Student: The target is a DUF1573 domain-containing protein from Bacteroidota: MKKLISSTIAALVMVAMSFNSFAQNEPIQSGAKITFLEDTYDYGEVKYGGDGYCTFIFENTGNEPLVLGAVKGSCSCTVPEWPKAPIAPGETGVLKVKYNTQKAGAINKSVTVNSNAINTPVKVVRIMGNVLPKPVSGAPVSTSGAPVK

The starting design is an 84-residue minibinder: SEEIKEILYKIYQENMKINQLQYRQQLKDIYRQYQEARRKQGGDKRKNRDLEKQAERDMKKAKRNHKIQHIIITLLFILALLLQ

Modelled complex:
Amino acid sequence: MKKLISSTIAALVMVAMSFNSFAQNEPIQSGAKITFLEDTYDYGEVKYGGDGYCTFIFENTGNEPLVLGAVKGSCSCTVPEWPKAPIAPGETGVLKVKYNTQKAGAINKSVTVNSNAINTPVKVVRIMGNVLPKPVSGAPVSTSGAPVK
Amino acid sequence: SEEIKEILYKIYQENMKINQLQYRQQLKDIYRQYQEARRKQGGDKRKNRDLEKQAERDMKKAKRNHKIQHIIITLLFILALLLQ
């Protein structure tokens, strides 16, 4: 005879089930989760040959260690650098990205981040902006964009 | 009783969630300020490095405060369990 399976235990189970439904749309799952603070980075306007580095900050919002796998830019002009060590639950990591600013024109590229995350095992982040034209060799260049000669 | 322990655990869990959300918002604000400041520099490597160092210091401070709050919440929960 299971006296602990009485109406008291059944009531607690029913309340717990109801509470989980109200608190979350899905059951709590064990696993790593990756959540980026921002999905895009806007360089704005960058001088030709200027600083092409940027960073994306992400958090392990899961309950198991987050491990990044393959991380790849959409072109050879976009080179990612990422932490190889596991990232503990609640901790953050940094995805560093270098864009080749010796290529004038619009920046509209992406970085694909593979991981063991259960929420987005393949995550895409984007970089945008514009690299100003290359200065004329041997001549001063006005920052207002009007070349002399 | 077991009912009180379950209530205390739920309070602990909620306080831990709030601490994490506050930390996340602080990081977001620091990161946005850093991005805005960087866009004004036009790709100046030295000025961008100084901005990055300032953002790193601010984020370290936010992380330290988050860890301190985590410890406080845990100690209060343990104390509440011992007193019941």
């Amino acid at each position: 005879m299971k006296k602990l399976i009485s109406s008291t235990i059944a009531a607690l189970v029913m309340v717990a089930m109801s509470f989980n439904s109200f608190a979350q749309n899905e059951p709590i799952q064990s696993g790593a989760k990756i959540t980026f603070l921002e999905d895009t980075y806007d360089y704005g306007e960058v001088k030709y040959g200027g600083d092409g580095y940027c960073t994306f900050i992400f958090e392990n919002t899961g309950n198991e260690p987050l491990v990044l796998g393959a991380v790849k830019g959409s072109c050879s002009c976009t080179v990612p650098e990422w932490p190889k060590a596991p990232i503990a639950p609640g901790e953050t990591g940094v995805l560093k990205v270098k864009y080749n600013t010796q290529k004038a024109g619009a920046i509209n590229k992406s970085v694909t981040v593979n991981s063991n995350a259960i929420n987005t095992p393949v995550k895409v982040v984007r970089i945008m902006g514009n690299v100003l034209p290359k200065p004329v060799s041997g001549a001063p260049v006005s920052t207002s964009g009007a070349p002399v000669k | 009783s077991e009912e009180i322990k379950e209530i205390l655990y739920k309070i602990y869990q909620e306080n831990m969630k709030i601490n994490q959300l506050q930390y996340r918002q602080q990081l977001k604000d620091i990161y946005r300020q850093y991005q805005e400041a960087r866009r004004k520099q036009g790709g100046d490597k030295r000025k961008n490095r100084d901005l990055e160092k300032q953002a790193e210091r601010d984020m370290k401070k936010a992380k330290r405060n988050h860890k301190i709050q985590h410890i406080i919440i845990t100690l209060l929960f343990i104390l509440a369990l011992l007193l019941q």

Where do they meet?

Tutor: The binder's two helices and connecting loop lie against acidic strands and loops. Binder Arg24, Arg32, Arg38 and Lys63 pair with target Glu59, Glu38, Asp51 and Glu91, respectively, while binder Tyr31 and Met59 cover target Ile57. All structures and binding effects here are computed, not measured.

Student: What do the mutations R38N, K45R and K63Y do?

Tutor: They are predicted to impair binding severely. Originally, Arg38 in helix 1 bonds to target Tyr41, Asp51 and the Tyr53 backbone, while in helix 2 Lys45 rests on target Gly50 and Asp51. No reliable pose emerges, but losing the Arg38 and Lys63 salt bridges is a plausible cause.

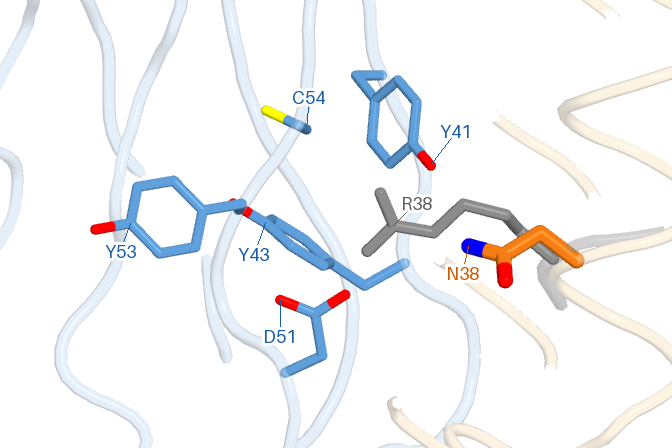
R38N on the earlier pose near target Tyr41, Asp51 and Tyr53, with the old side chain gray, the new orange and target residues blue. Here and below, any dashes link polar atoms that lie close in one sampled model; some don't hold up in repeat predictions, and the text doesn't count them.

Student: How about Q20Y, R32N and R39Q in helix 1?

Tutor: That variant is predicted to bind worse. In a shifted pose, Tyr20 keeps glutamine's hydrogen bond to target Glu59 but loses the one to Gly90. Asn32 gives up the salt bridge to target Glu38. Gln39 gains a bond to the target's Asp42 backbone, apparently too little compensation.

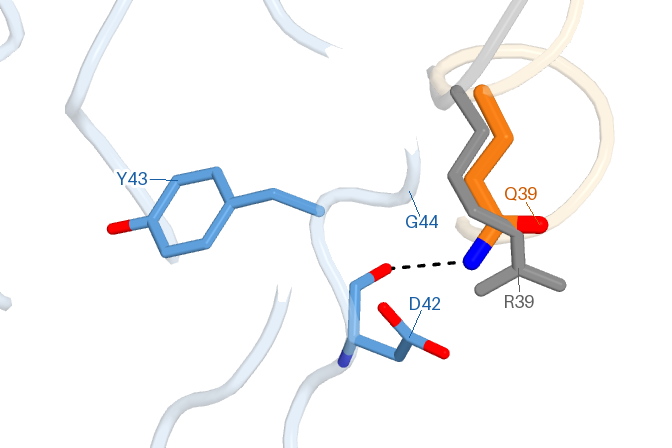
R39Q beside target Asp42, Tyr43 and Gly44.

Student: And R32V with R39H?

Tutor: These are expected to reduce affinity sharply. Val32 loses target Glu38, and His39 only grazes target Asp42, Tyr43 and Gly44, where arginine lay. Binder Gly42 also loses its backbone bond to target Lys47. The arginines' reach and charge probably suit this acidic surface.

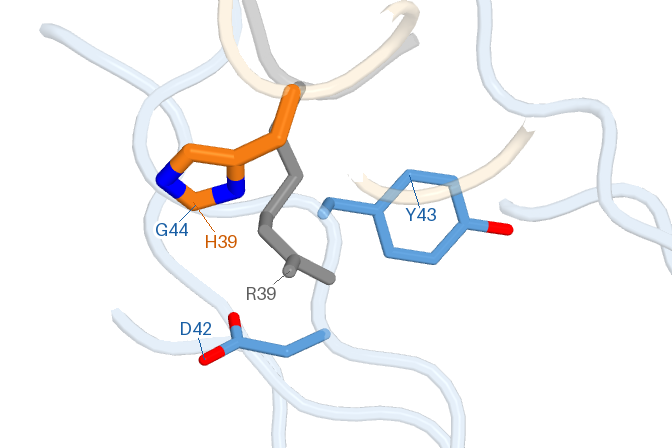
R39H beside target Asp42, Tyr43 and Gly44.

Student: What about R24K and R39T, also in helix 1?

Tutor: Binding is predicted to be far worse, with no dependable pose. Lysine keeps the charge but may not reproduce Arg24's pairing with target Glu59, and threonine may be too short to replace Arg39. Their effects cannot be separated.

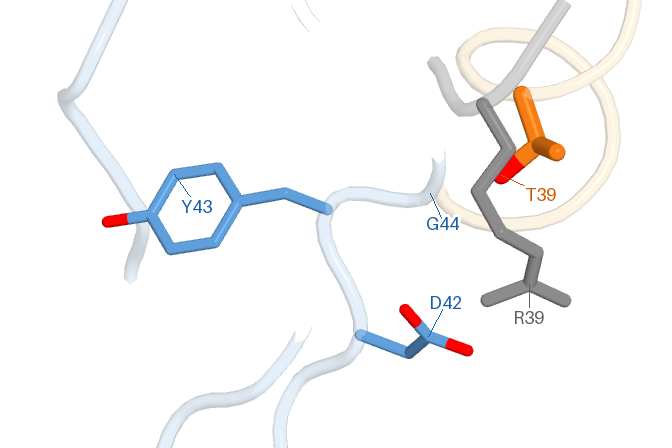
R39T on the earlier pose, near target Asp42, Tyr43 and Gly44.

Student: What happens with L27Q and Y31F in that helix?

Tutor: The pair is predicted to impair binding greatly. Leu27 only brushes the target, but Tyr31 nestles against target Glu38, Thr55 and Ile57 and hydrogen-bonds to the Thr55 backbone. Phenylalanine's missing hydroxyl may matter, though the second mutation and an uncertain pose leave that unproven.

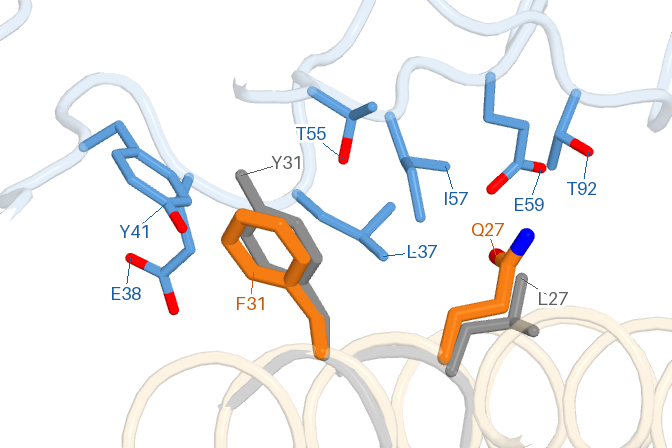
Y31F and L27Q on the earlier pose, near target Leu37, Thr55 and Ile57.

Student: The next round has Q20K, G43N and K45L. How does it fare?

Tutor: It is predicted to bind much worse. The pose moves, and Lys20 loses glutamine's hydrogen bonds. In the loop, Asn43 trades glycine's backbone bond with target Asp51 for a bond to the target's Tyr43 backbone, and Gly42 releases target Lys47. Leu45 still touches target Asp51. The loop may need glycine's flexibility.

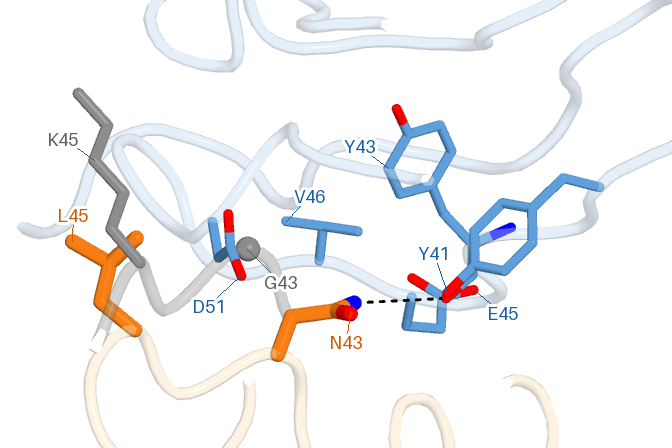
G43N and K45L near target Tyr43 and Asp51.

Student: What of Y34D, R38N and N48D?

Tutor: They are expected to reduce affinity heavily. Tyr34 in helix 1 makes only light contact, but Arg38 and helix 2's Asn48 both hold target Asp51. The variant cannot be placed reliably; removing a positive charge and adding negative ones probably repels this patch.

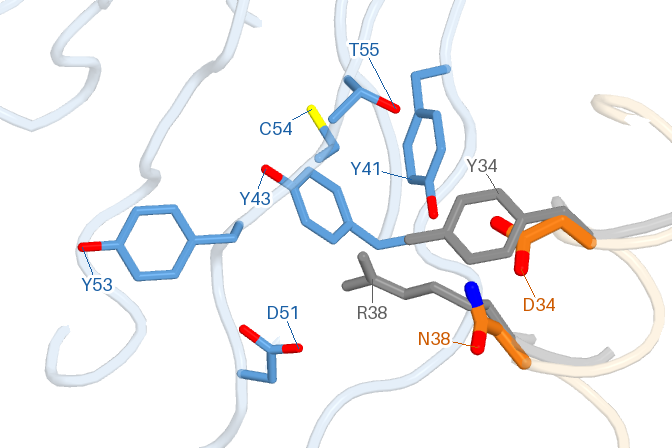
R38N and Y34D on the earlier pose, near target Tyr41, Asp51 and Thr55.

Student: And R32S, R38F and G43D?

Tutor: Far worse binding is predicted, without a trustworthy pose. Serine and phenylalanine cannot replace the salt bridges to target Glu38 and Asp51, and Asp43 puts an acid where glycine approached target Asp51. Any of these could contribute.

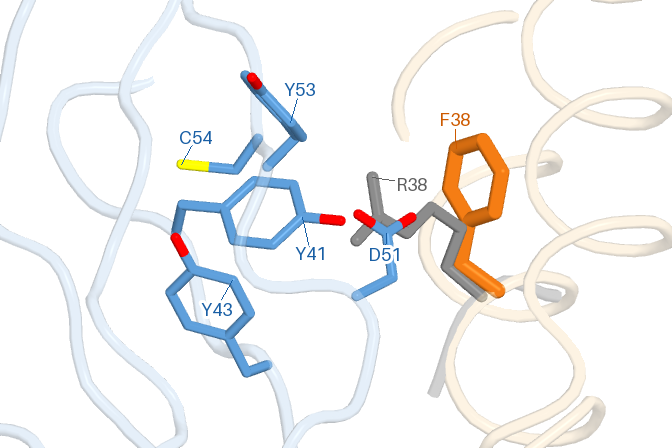
R38F on the earlier pose, near target Tyr41, Asp51 and Tyr53.

Student: What follows from Q20S, R64K and K67I?

Tutor: They are predicted to impair binding strongly. Positions 64 and 67 in helix 2 make no lasting contact before or after. Ser20 loses the bonds to target Glu59 and Gly90, presumably for lack of reach, and binder Gly42 and Asn48 lose contacts too.

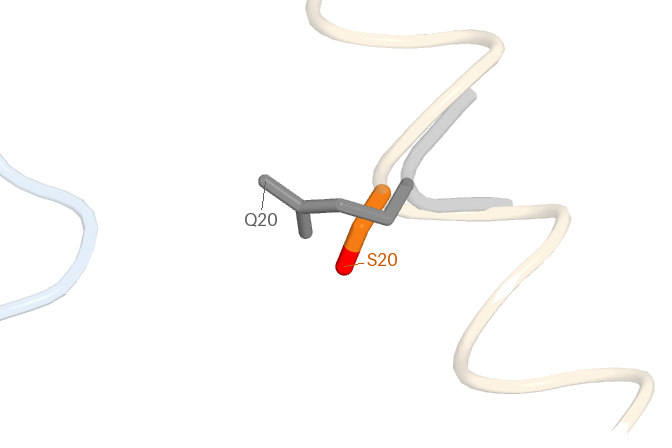
Q20S, with no target residue close enough to draw.

Student: How do E14Q and Q35K in helix 1 do?

Tutor: They are expected to enhance affinity, and this becomes the best design so far. Lys35 keeps glutamine's packing against target Tyr41 and adds a salt bridge to target Glu38 and a bond to the Thr40 backbone. Gln14 newly skims target Asn20, Ser21 and Phe22. The pose shifts, costing Lys28 its contact with target Leu37 and Arg38 its bond to target Tyr41. Lys35 looks the likelier contributor, but is not tested alone.

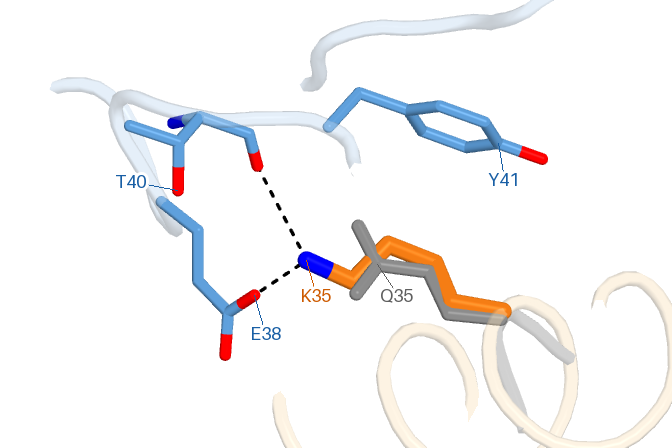
Q35K beside target Glu38, Thr40 and Tyr41.

Student: On that design, what do Q20K, G43L and K63R do?

Tutor: The result is predicted to bind far worse and has no settled pose. Lys20 may again forfeit glutamine's hydrogen bonds, and leucine may distort the loop by target Asp51. Arg63 at least retains the charge that paired with target Glu91.

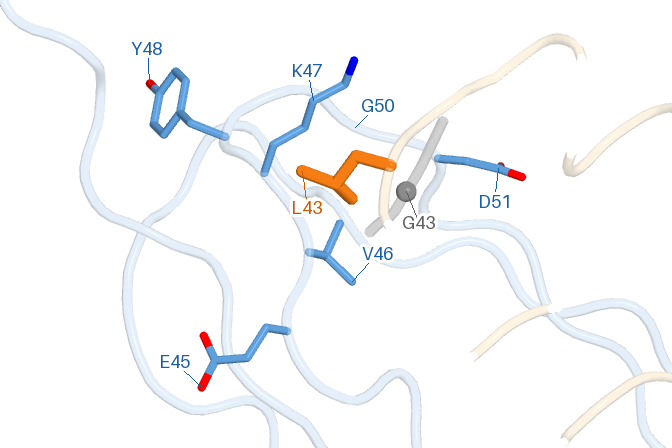
G43L on the earlier pose, near target Lys47, Gly50 and Asp51.

Student: What about Q14E with N48E?

Tutor: This is expected to reduce affinity greatly. Glu14 restores the starting residue, while Glu48 puts an acid where asparagine hydrogen-bonded to target Asp51. Repulsion is a reasonable inference, though there is no reliable pose to confirm it.

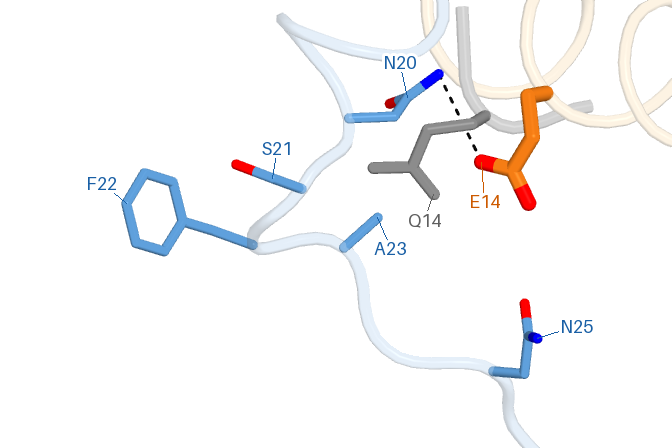
Q14E near target Asn20, Ser21 and Phe22.

Student: And L21A and Q41A in helix 1, with N65K in helix 2?

Tutor: Together they are predicted to improve binding, and all are carried forward. None of these positions steadily touches the target before or after, so contacts do not explain the gain.

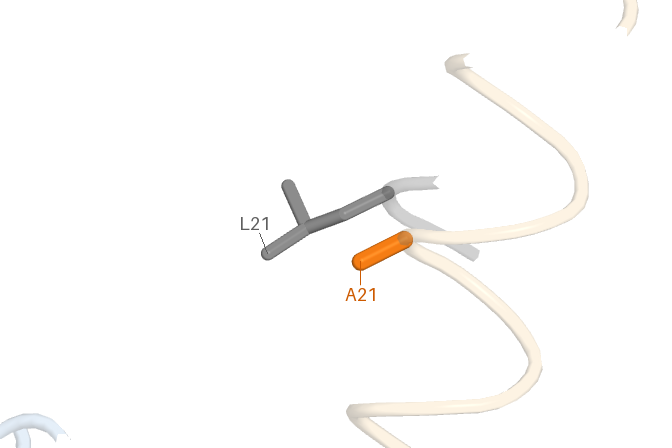
L21A, with no target residue close enough to draw.

Student: How does a round with Q14Y, Q20R and I73Q go?

Tutor: Worse binding is predicted. Tyr14 settles against target Asn20 in a shifted pose, but Arg20 merely grazes target Glu59, without glutamine's hydrogen bonds. Position 73 in helix 2 loses a faint contact with target Met17, and binder Leu83 leaves target Ser6.

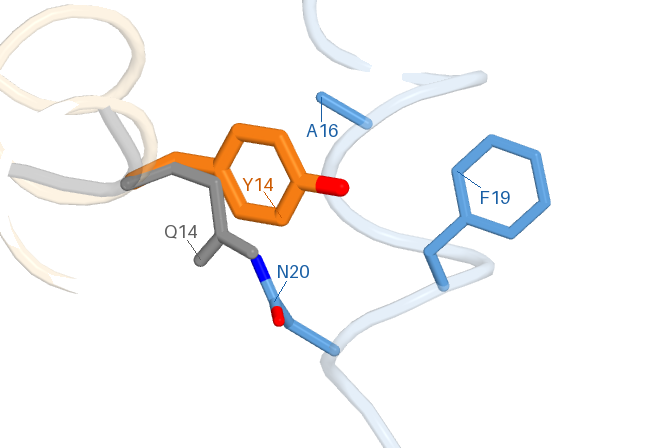
Q14Y near target Ala16, Phe19 and Asn20.

Student: What about K17H in helix 1, with D50E and E52D in helix 2?

Tutor: These are expected to enhance affinity and join the best design so far. His17 drops lysine's slight contact with target Asn25, and positions 50 and 52 have no stable target partner either way. The contacts offer no clear reason.

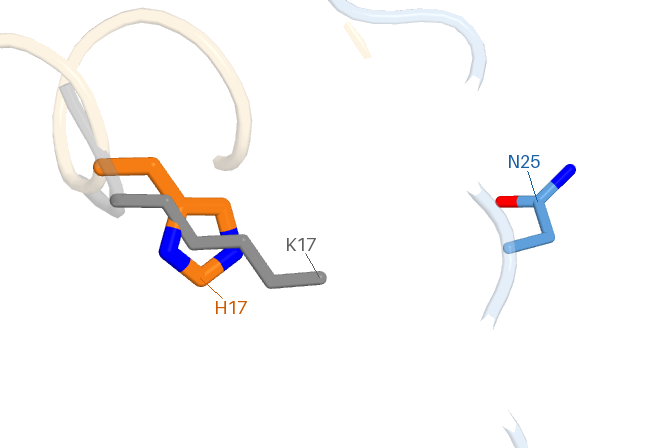
K17H near target Asn25.

Student: And R39G with N48R?

Tutor: They are predicted to impair binding severely, leaving the pose uncertain. Glycine removes the side chain resting on target Gly44 and may loosen helix 1. Arg48 complements target Asp51 in charge, but could be too long to replace asparagine's hydrogen bond.

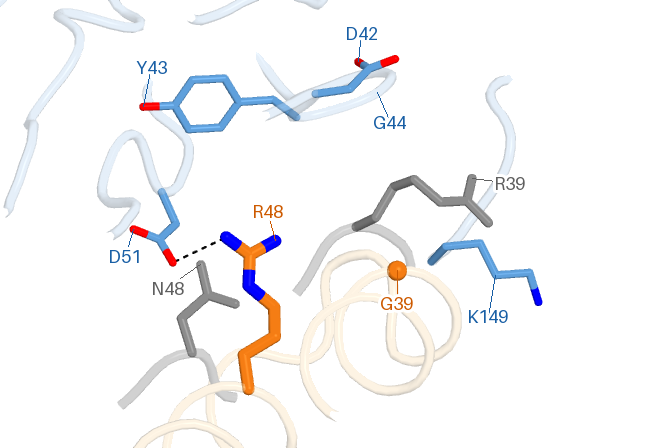
N48R and R39G near target Asp42, Gly44 and Asp51.

Student: What do Q20R, A21I and K35R give?

Tutor: A design predicted to bind worse. Arg35 preserves lysine's partners and Ile21 stays out of contact, though Arg32 loses packing against target Glu38. Arg20 lacks the bonds to target Glu59 and Gly90, making it the likeliest cause.

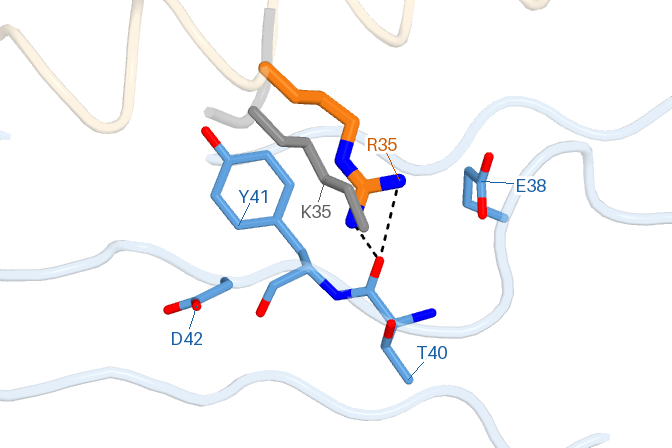
K35R beside target Glu38, Thr40 and Tyr41.

Student: How about I7Y and N15W in helix 1?

Tutor: Predicted binding is essentially unchanged, so neither is kept. Position 7 loses a light touch on target Val13 while Trp15 gains one on target Ala16, and both seem marginal.

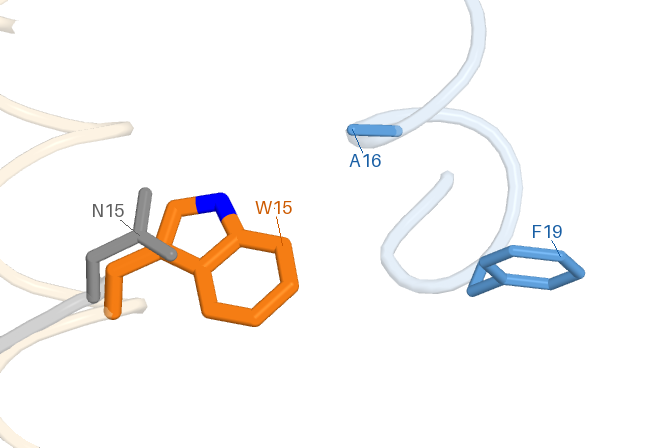
N15W near target Ala16 and Phe19.

Student: Which design is best overall?

Tutor: The one carrying E14Q, K17H, L21A, Q35K, Q41A, D50E, E52D and N65K, predicted to bind far better than the start, with a confidently modelled interface: SEEIKEILYKIYQQNMHINQAQYRQQLKDIYRQYKEARRKAGGDKRKNRELDKQAERDMKKAKRKHKIQHIIITLLFILALLLQ

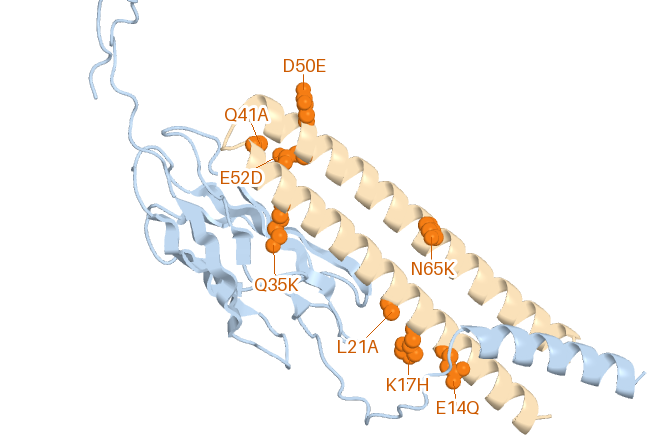
The final complex, with the target pale blue, the binder pale orange and side chains that differ from the start as orange spheres.

Student: So what does this target want from a binder?

Tutor: The predictions favor long, positive side chains facing its acids: Arg24 at target Glu59, Arg32 and Lys35 at target Glu38, Arg38 at target Asp51, and Lys63 at target Glu91. They also favor Arg39 against target Gly44, neutral hydrogen-bonding amides at Gln20 and Asn48, and Tyr31 for both packing and a hydrogen bond. Loop residues Gly42 and Gly43 pair backbone to backbone with target Lys47 and Asp51. Nonpolar contacts complete the interface: Met59 on target Ile57, Ile4 on target Ile9, and Ile11 on target Val13 and Ala16.

They disfavor acids near target Asp51, side chains at binder position 43, and replacing Gln20 or the interface arginines. Positive charge alone is not enough, since every variant placing it at 20 or 48 is predicted to bind worse. Because the mutations come in groups, each single-position preference remains an inference.